Researcher: The target is a bifunctional deaminase-reductase C-terminal domain-containing protein from Bacillales.

Target sequence: MTMAGEAAVFLAVSLDGCIATRDDGVDWLNNVRGEGDNGYGAFYSTVDTVVMGRRTYDWMMEETDGEYPYEGKPGYVISEDRRRPTEHVSFTKSPVNLIQQLKRDGRRIWIVGGSLLIHSLLEAEEVDELILTMAPVILGDGIPLFYKSRVAQSFSLKSTRRYGDFVELHYLKEA

Starting nanobody, numbered sequentially along the chain: EVQLVESGGGVVQPGGSLRLSCVASRITKRFIAVAWYRQTPGNQRDWLATIFPGNIIQYADSVKGRFTVSRDNAKNTVYLQMNSLRPEDTALYYCRDSNHDYWGQGTLVTVSS

Predicted starting complex, target first:
Amino acid sequence: MTMAGEAAVFLAVSLDGCIATRDDGVDWLNNVRGEGDNGYGAFYSTVDTVVMGRRTYDWMMEETDGEYPYEGKPGYVISEDRRRPTEHVSFTKSPVNLIQQLKRDGRRIWIVGGSLLIHSLLEAEEVDELILTMAPVILGDGIPLFYKSRVAQSFSLKSTRRYGDFVELHYLKEA
Amino acid sequence: EVQLVESGGGVVQPGGSLRLSCVASRITKRFIAVAWYRQTPGNQRDWLATIFPGNIIQYADSVKGRFTVSRDNAKNTVYLQMNSLRPEDTALYYCRDSNHDYWGQGTLVTVSS
């Protein structure tokens, strides 16, 4: 008997469905009253593997002065460029094949972002969970979480949780 | 296991300032998200502020504008700078990493004349 892995999106979203300003900024989150870690620790403790796009990886490493922040959790970066693996991170071109292999290996996968990686995995129906922390902000012209898709999908609500002025929505993919 | 140690508490007059430190016991351990709390006798711990990856910082309304969180990755330290202290800020102050579900001993701040 094999226990299949699962892939989850966990991120903050504006009321108008955006994950960042057009310049990839997240400063709008600084103006929102949260509570504790807004559920981050509880989610993070379930994760054993991290997957992200190259732009997200580069941003993260710049913000952390080159220190990989997900210690103990191997990372995979989706990039067209060939790169040597680091101590923590491997590079690959094929996000769908990667996610499918990781699930066969029973991995609990956090799809960190960005929006284009998430879009690709949604189009392939490989996103099992959406854990969306809704911020009470309308960005107007931001980077959308959901792009126009040729694949309609339904999710079932597992739970909701309030963190100050945030509301977390936890959706599970329907079979 | 990473252990967070709070320090920098003391006695200060109203209107004064203190800087608290939260230090990881492991040299190379990177914090994920660090939150500051405080507790007065007989009450639950009150959340004050959290610093997340990417330096997103959120504050409780009661301290916004007076308290500032910052991070020094080279020292594995998160700071809580407390300005314009009031007697009601008297409490035991704690920090907590999102990866851990334990509380340290805290550091005591007393604001009195």

Modeller: All structures and binding effects here are computed predictions, and none is a laboratory measurement.

Researcher: The first mutant is F52W, in the binder's CDR2, where F52 rests against target D37. Does it bind more tightly or more loosely than the starting design?

Modeller: Far more tightly, by prediction. W52 keeps D37 and also reaches target Y40, probably because its larger ring covers more surface. Binder P53 now meets target W59, and binder I57 and K64 gain hydrogen bonds to the backbone of target N31. This mutant becomes the template for further changes.

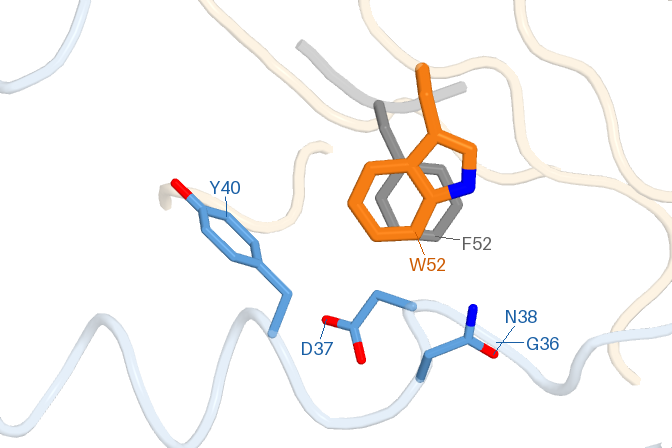
F52W beside target G36, D37, N38 and Y40, with the old side chain gray, the new one orange and target residues blue. Throughout, dashed lines are the polar contacts of just the one model drawn; the text goes by what most predictions agree on, which may be fewer bonds.

Researcher: Consider F31Y in CDR1, where F31 only grazes target T64. Does it raise, lower or preserve binding?

Modeller: It is predicted to preserve it. Y31 makes no lasting target contact, so its added hydroxyl seems to have nothing to offer. The template stays.

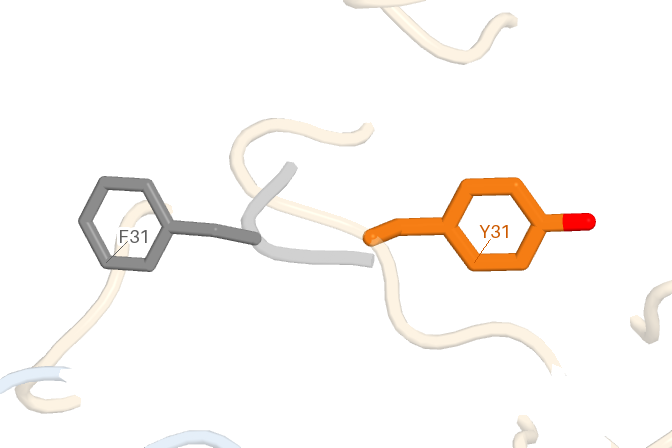
F31Y, with the old binder laid onto the new pose and no target residue near enough to draw.

Researcher: N55 in CDR2 just brushes target N30. With N55H, would the binder hold on more firmly?

Modeller: No, about as firmly as before in the model. H55 is equally peripheral, and losing the bond from binder K64 to target N31 has no evident cost. The change is not kept.

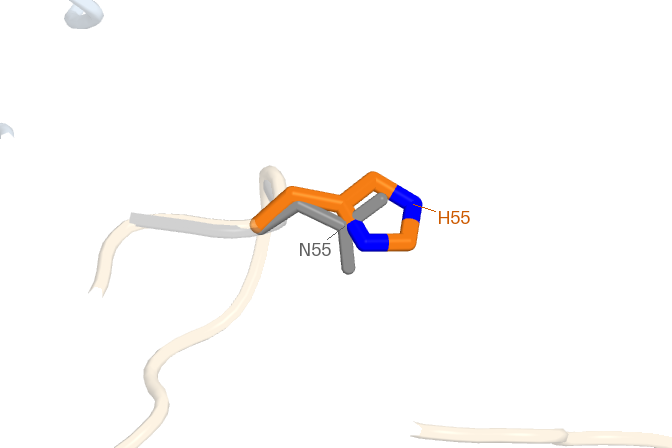
N55H, with no target residue close enough to be drawn.

Researcher: Next come F31M and S98T together. F31 grazes target T64, while S98 in CDR3 hydrogen-bonds to target D37 and lies against D37 and Y40. Is the pair likely to hurt?

Modeller: Yes, it likely weakens binding, so the template stands. M31 has no stable contact, though binder I32 picks up target T64. T98 keeps the packing but loses the hydrogen bond. Its extra methyl may misalign the hydroxyl, but the pair doesn't isolate that effect.

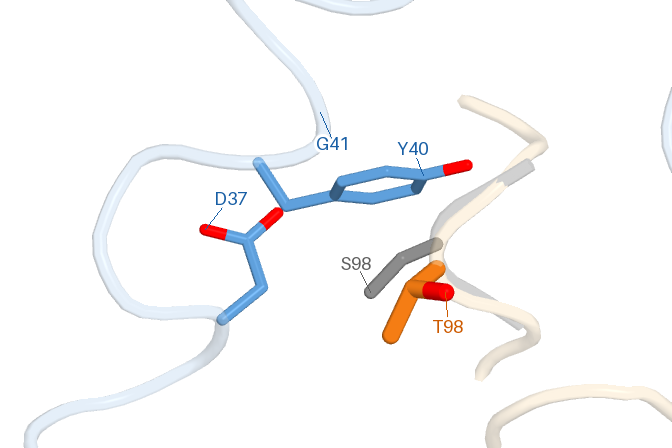
S98T with target D37, Y40 and G41.

Researcher: G54 in CDR2 hydrogen-bonds through its backbone to target E63. How does G54Y alter the interaction?

Modeller: It leaves predicted binding about the same. Y54 retains that bond, packs against target V26 and E63, and hydrogen-bonds to the backbone of target W59. Binder P53 trades W59 for E63, and binder K64 loses its bond to target N31. There is apparently room for a large side chain, but gains and losses may cancel. The template is unchanged.

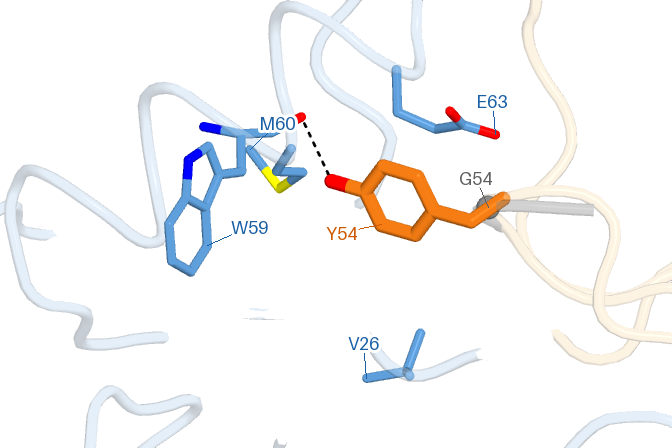
G54Y with target V26, W59, M60 and E63.

Researcher: I56 in CDR2 nestles against target V26, L29 and N30. Would I56F be preferred over the template?

Modeller: No, the template is predicted to bind better. F56 touches the same residues, but binder Q58 and K64 lose their hydrogen bonds to the backbone of target L29 and N31, respectively. The bulkier ring may push this stretch of the binder out of position.

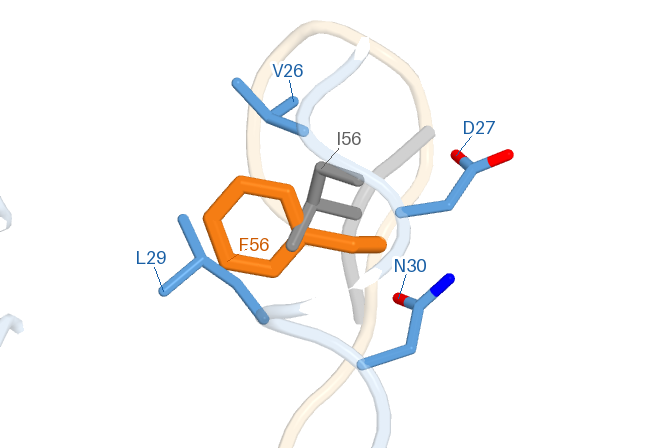
I56F with target V26, D27, L29 and N30.

Researcher: Now take K29Y with G54R. In the template, K29 in CDR1 has no lasting target contact, and G54 has its backbone bond to target E63. Is binding tighter or looser?

Modeller: Tighter, the prediction says, and this becomes the template. Y29 only skims target E71. R54 keeps the E63 bond, lies along target V26 and W59, and hydrogen-bonds to the backbone of target D24. Binder R71 gains a salt bridge to E63 and binder T28 meets target E67, while binder N99 loses its bond to the backbone of target P69. A long, positive side chain plausibly suits this acidic neighbourhood, although neither change can take sole credit.

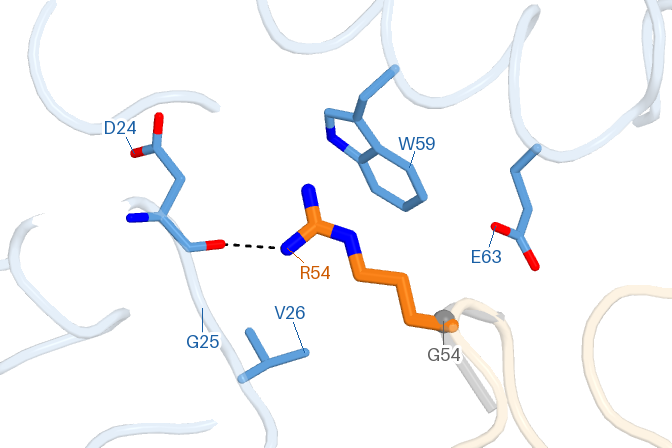
G54R with target D24, G25, V26, W59 and E63.

Researcher: Consider W52F with N99E. W52 covers target D37 and Y40, and N99 in CDR3 hydrogen-bonds to Y40 and rests on Y40 and Y44. Does the pair raise, lower or preserve binding?

Modeller: It lowers predicted binding and is dropped. E99 keeps the asparagine's contacts, but F52 no longer reaches Y40, and binder W47 loses a hydrogen bond to the backbone of target G36. Undoing the earlier tryptophan gain is the likely cause, though extra negative charge near an acidic surface could contribute.

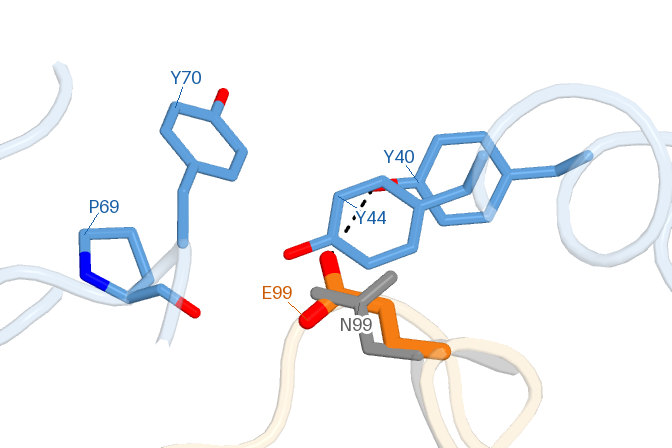
N99E with target Y40, Y44, P69 and Y70.

Researcher: R30 in CDR1 hydrogen-bonds to the backbone of target T64 and packs against T64 and E67, while S98 bonds to target D37. With R30H and S98Y, would the grip be firmer?

Modeller: No, it is expected to be less firm, so the template stays. Both new residues keep the packing but lose the hydrogen bonds. Binder N99 regains its bond to target P69, but binder T28, I32 and W47 lose contacts with target E67, Y40 and G36, respectively. Perhaps neither ring can place a polar group where the original did.

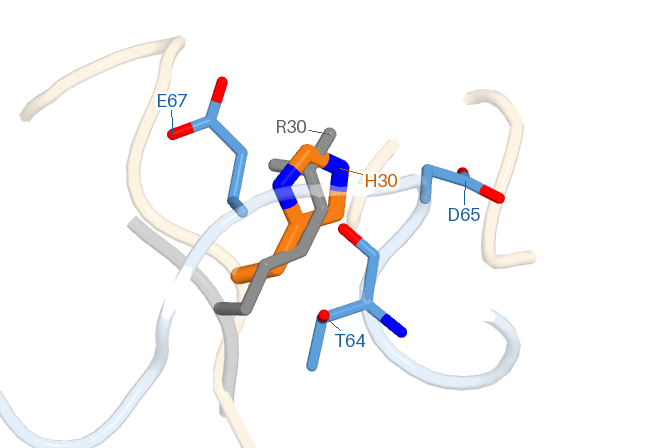
R30H with target T64, D65 and E67.

Researcher: In CDR2, P53 sits against target W59 and E63, and I56 against target V26, L29 and N30. Are P53D and I56V together likely to hurt?

Modeller: No, binding probably stays about the same, and the template is retained. D53 hardly reaches E63, V56 gives up N30, and binder R54 loses its backbone bond to E63, while binder Y29 settles onto target E71. The contacts don't explain why these losses cost so little.

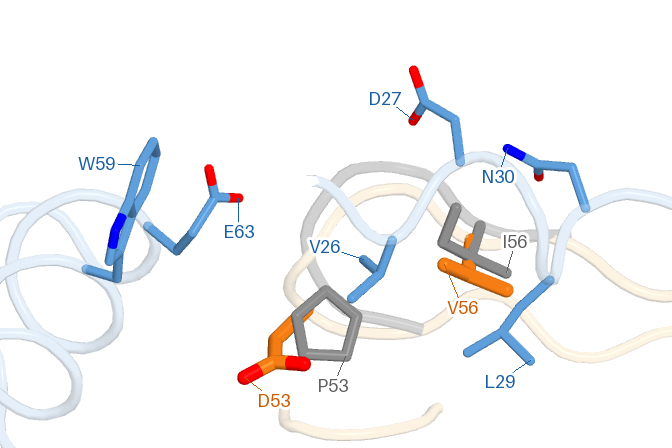
P53D and I56V with target V26, D27, L29, N30, W59 and E63.

Researcher: I32 in CDR1 packs against target Y40, P69 and Y70, and S98 has its bond to target D37. How do I32Y and S98N alter the interaction?

Modeller: The predicted interaction is greatly diminished, so neither is kept. Y32 loses Y70, and N98 touches only Y40, abandoning D37. Binder T28 loses target E67 and binder R30 its bond to target T64, although binder N99 bonds to P69. Both replacements are larger and may distort the fit.

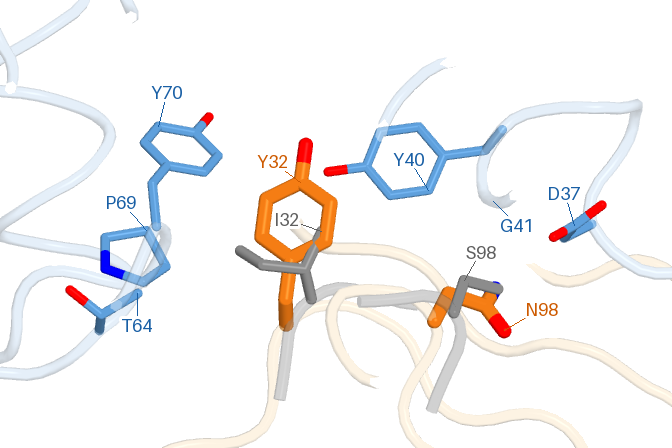
I32Y and S98N with target D37, Y40, G41, T64, P69 and Y70.

Researcher: A33 in CDR1 makes only glancing contact with target Y40, as H100 in CDR3 does with target E71. Would A33V with H100N be preferred over the template?

Modeller: Yes, it is predicted to bind better and becomes the template. V33 packs against Y40, while N100 merely brushes target Y44. Binder W52 gains target N38 and binder Y29 settles on E71, though binder I32 and S98 come off Y40 and binder W47 loses its bond to target G36. Valine may fill space beside the tyrosine ring better than alanine, but the changes aren't tested separately.

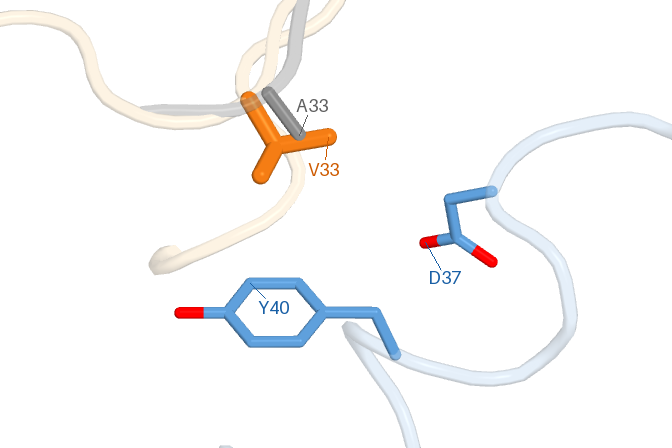
A33V with target D37 and Y40.

Researcher: I32 now rests on target P69, and S98 touches and bonds to target D37. Does I32K with S98G bind more tightly or more loosely?

Modeller: Much more loosely in the model, so the template holds. K32 still meets P69, but G98 has no hydroxyl for D37 and only grazes target Y40 and G41. Binder N73 loses a bond to the backbone of target E63, while binder W47 regains its bond to target G36. The missing hydroxyl and a charge in a nonpolar spot could both matter.

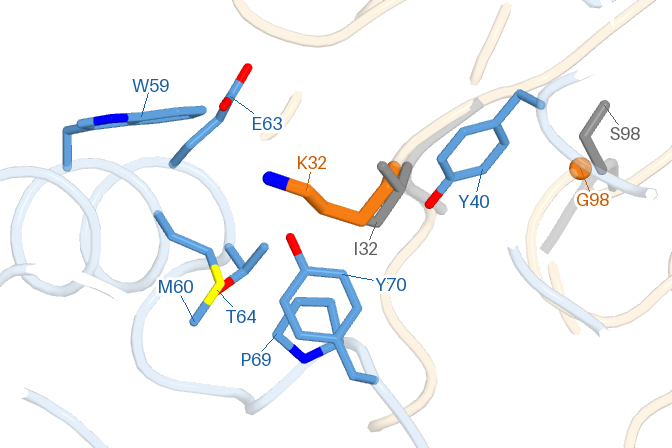
I32K and S98G with target Y40, W59, M60, E63, T64, P69 and Y70.

Researcher: Consider I32S with V33T, where I32 touches target P69 and V33 touches target Y40. Is binding raised, lowered or preserved?

Modeller: Lowered, by prediction, and the pair is dropped. S32 has no lasting target contact, while T33 stays on Y40. Binder S98 returns to Y40 and binder N99 bonds to the backbone of P69, without making up the loss. Proline and tyrosine rings probably favor nonpolar partners here.

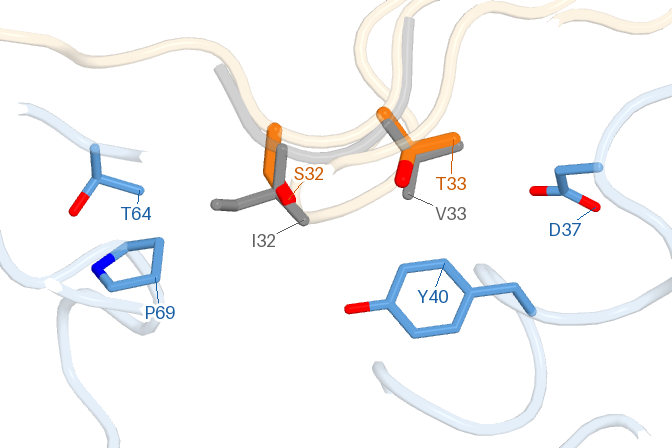
I32S and V33T with target D37, Y40, T64 and P69.

Researcher: I57 in CDR2 hydrogen-bonds through its backbone to target N30. Would I57Y give a firmer hold?

Modeller: No, the computed hold is about as firm, and the template stays. Y57 keeps the bond and also packs against N30. Binder W47 bonds to target G36, and binder R54 forms a salt bridge with target D24, with no clear benefit. This position seems to work mainly through its backbone.

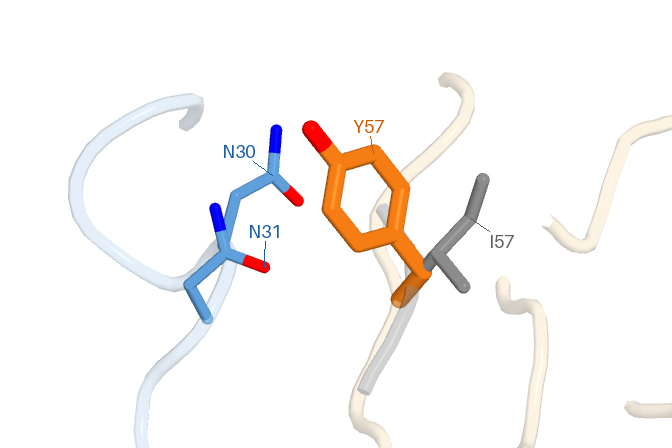
I57Y with target N30 and N31.

Researcher: S98 packs against target D37 and hydrogen-bonds to it. Is S98L alone likely to hurt?

Modeller: Yes, it is predicted to hurt badly, and it is not kept. L98 still touches D37 but cannot hydrogen-bond with its side chain, and binder R96 loses its salt bridge to D37. This mutant isolates position 98 and suggests that a greasy side chain deprives the aspartate of its polar partners.

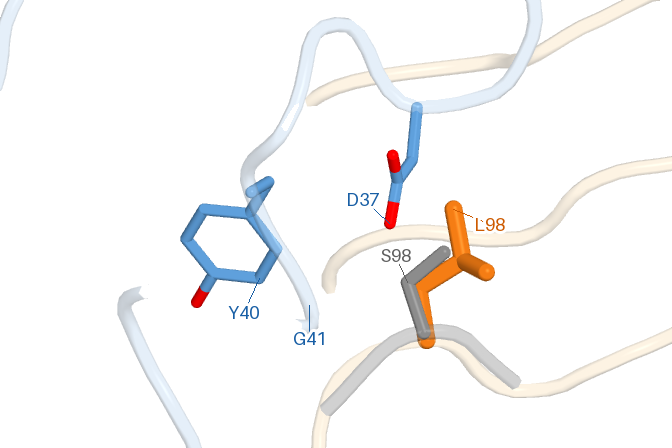
S98L with target D37, Y40 and G41.

Researcher: Which design is best overall?

Modeller: The one carrying K29Y, A33V, F52W, G54R and H100N. It is predicted to bind far better than the starting design, and its interface is modelled with confidence.

Its sequence is: EVQLVESGGGVVQPGGSLRLSCVASRITYRFIVVAWYRQTPGNQRDWLATIWPRNIIQYADSVKGRFTVSRDNAKNTVYLQMNSLRPEDTALYYCRDSNNDYWGQGTLVTVSS

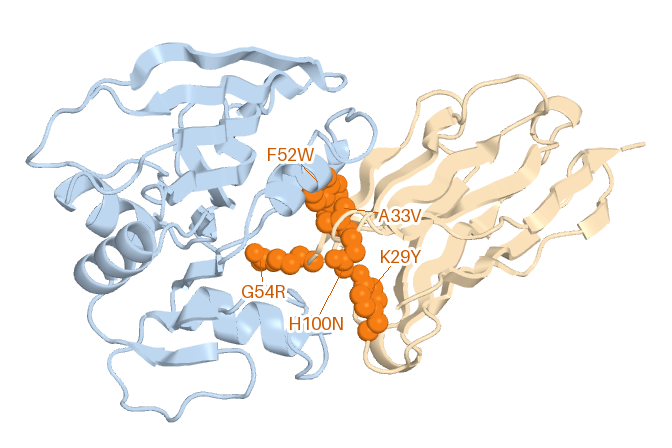
The whole final complex, with the target pale blue, the binder pale orange and side chains that differ from the start as orange spheres.

Researcher: What does this target want from a binder?

Modeller: The predictions favor a close fit around target D37 and Y40. Binder W52 supplies a broad ring across both, V33 a compact nonpolar contact with Y40, and N99 a hydrogen bond to Y40. Binder S98 and R96 give D37 polar partners. Every mutant replacing that serine loses its hydrogen bond and fares worse, though only leucine is tried alone.

The models also favor an aliphatic residue at binder 56 against target V26 and L29, and isoleucine at binder 32 against target P69. Arginine suits the acidic surroundings, with binder R54 near target D24 and E63, and binder R30 beside target T64 and E67. The tested changes at binder 31, 55 and 57 make little difference alone. On these predictions, avoid replacing S98, shrinking W52 or putting a bulky ring at 56, and be wary of polar residues at 32 and 33.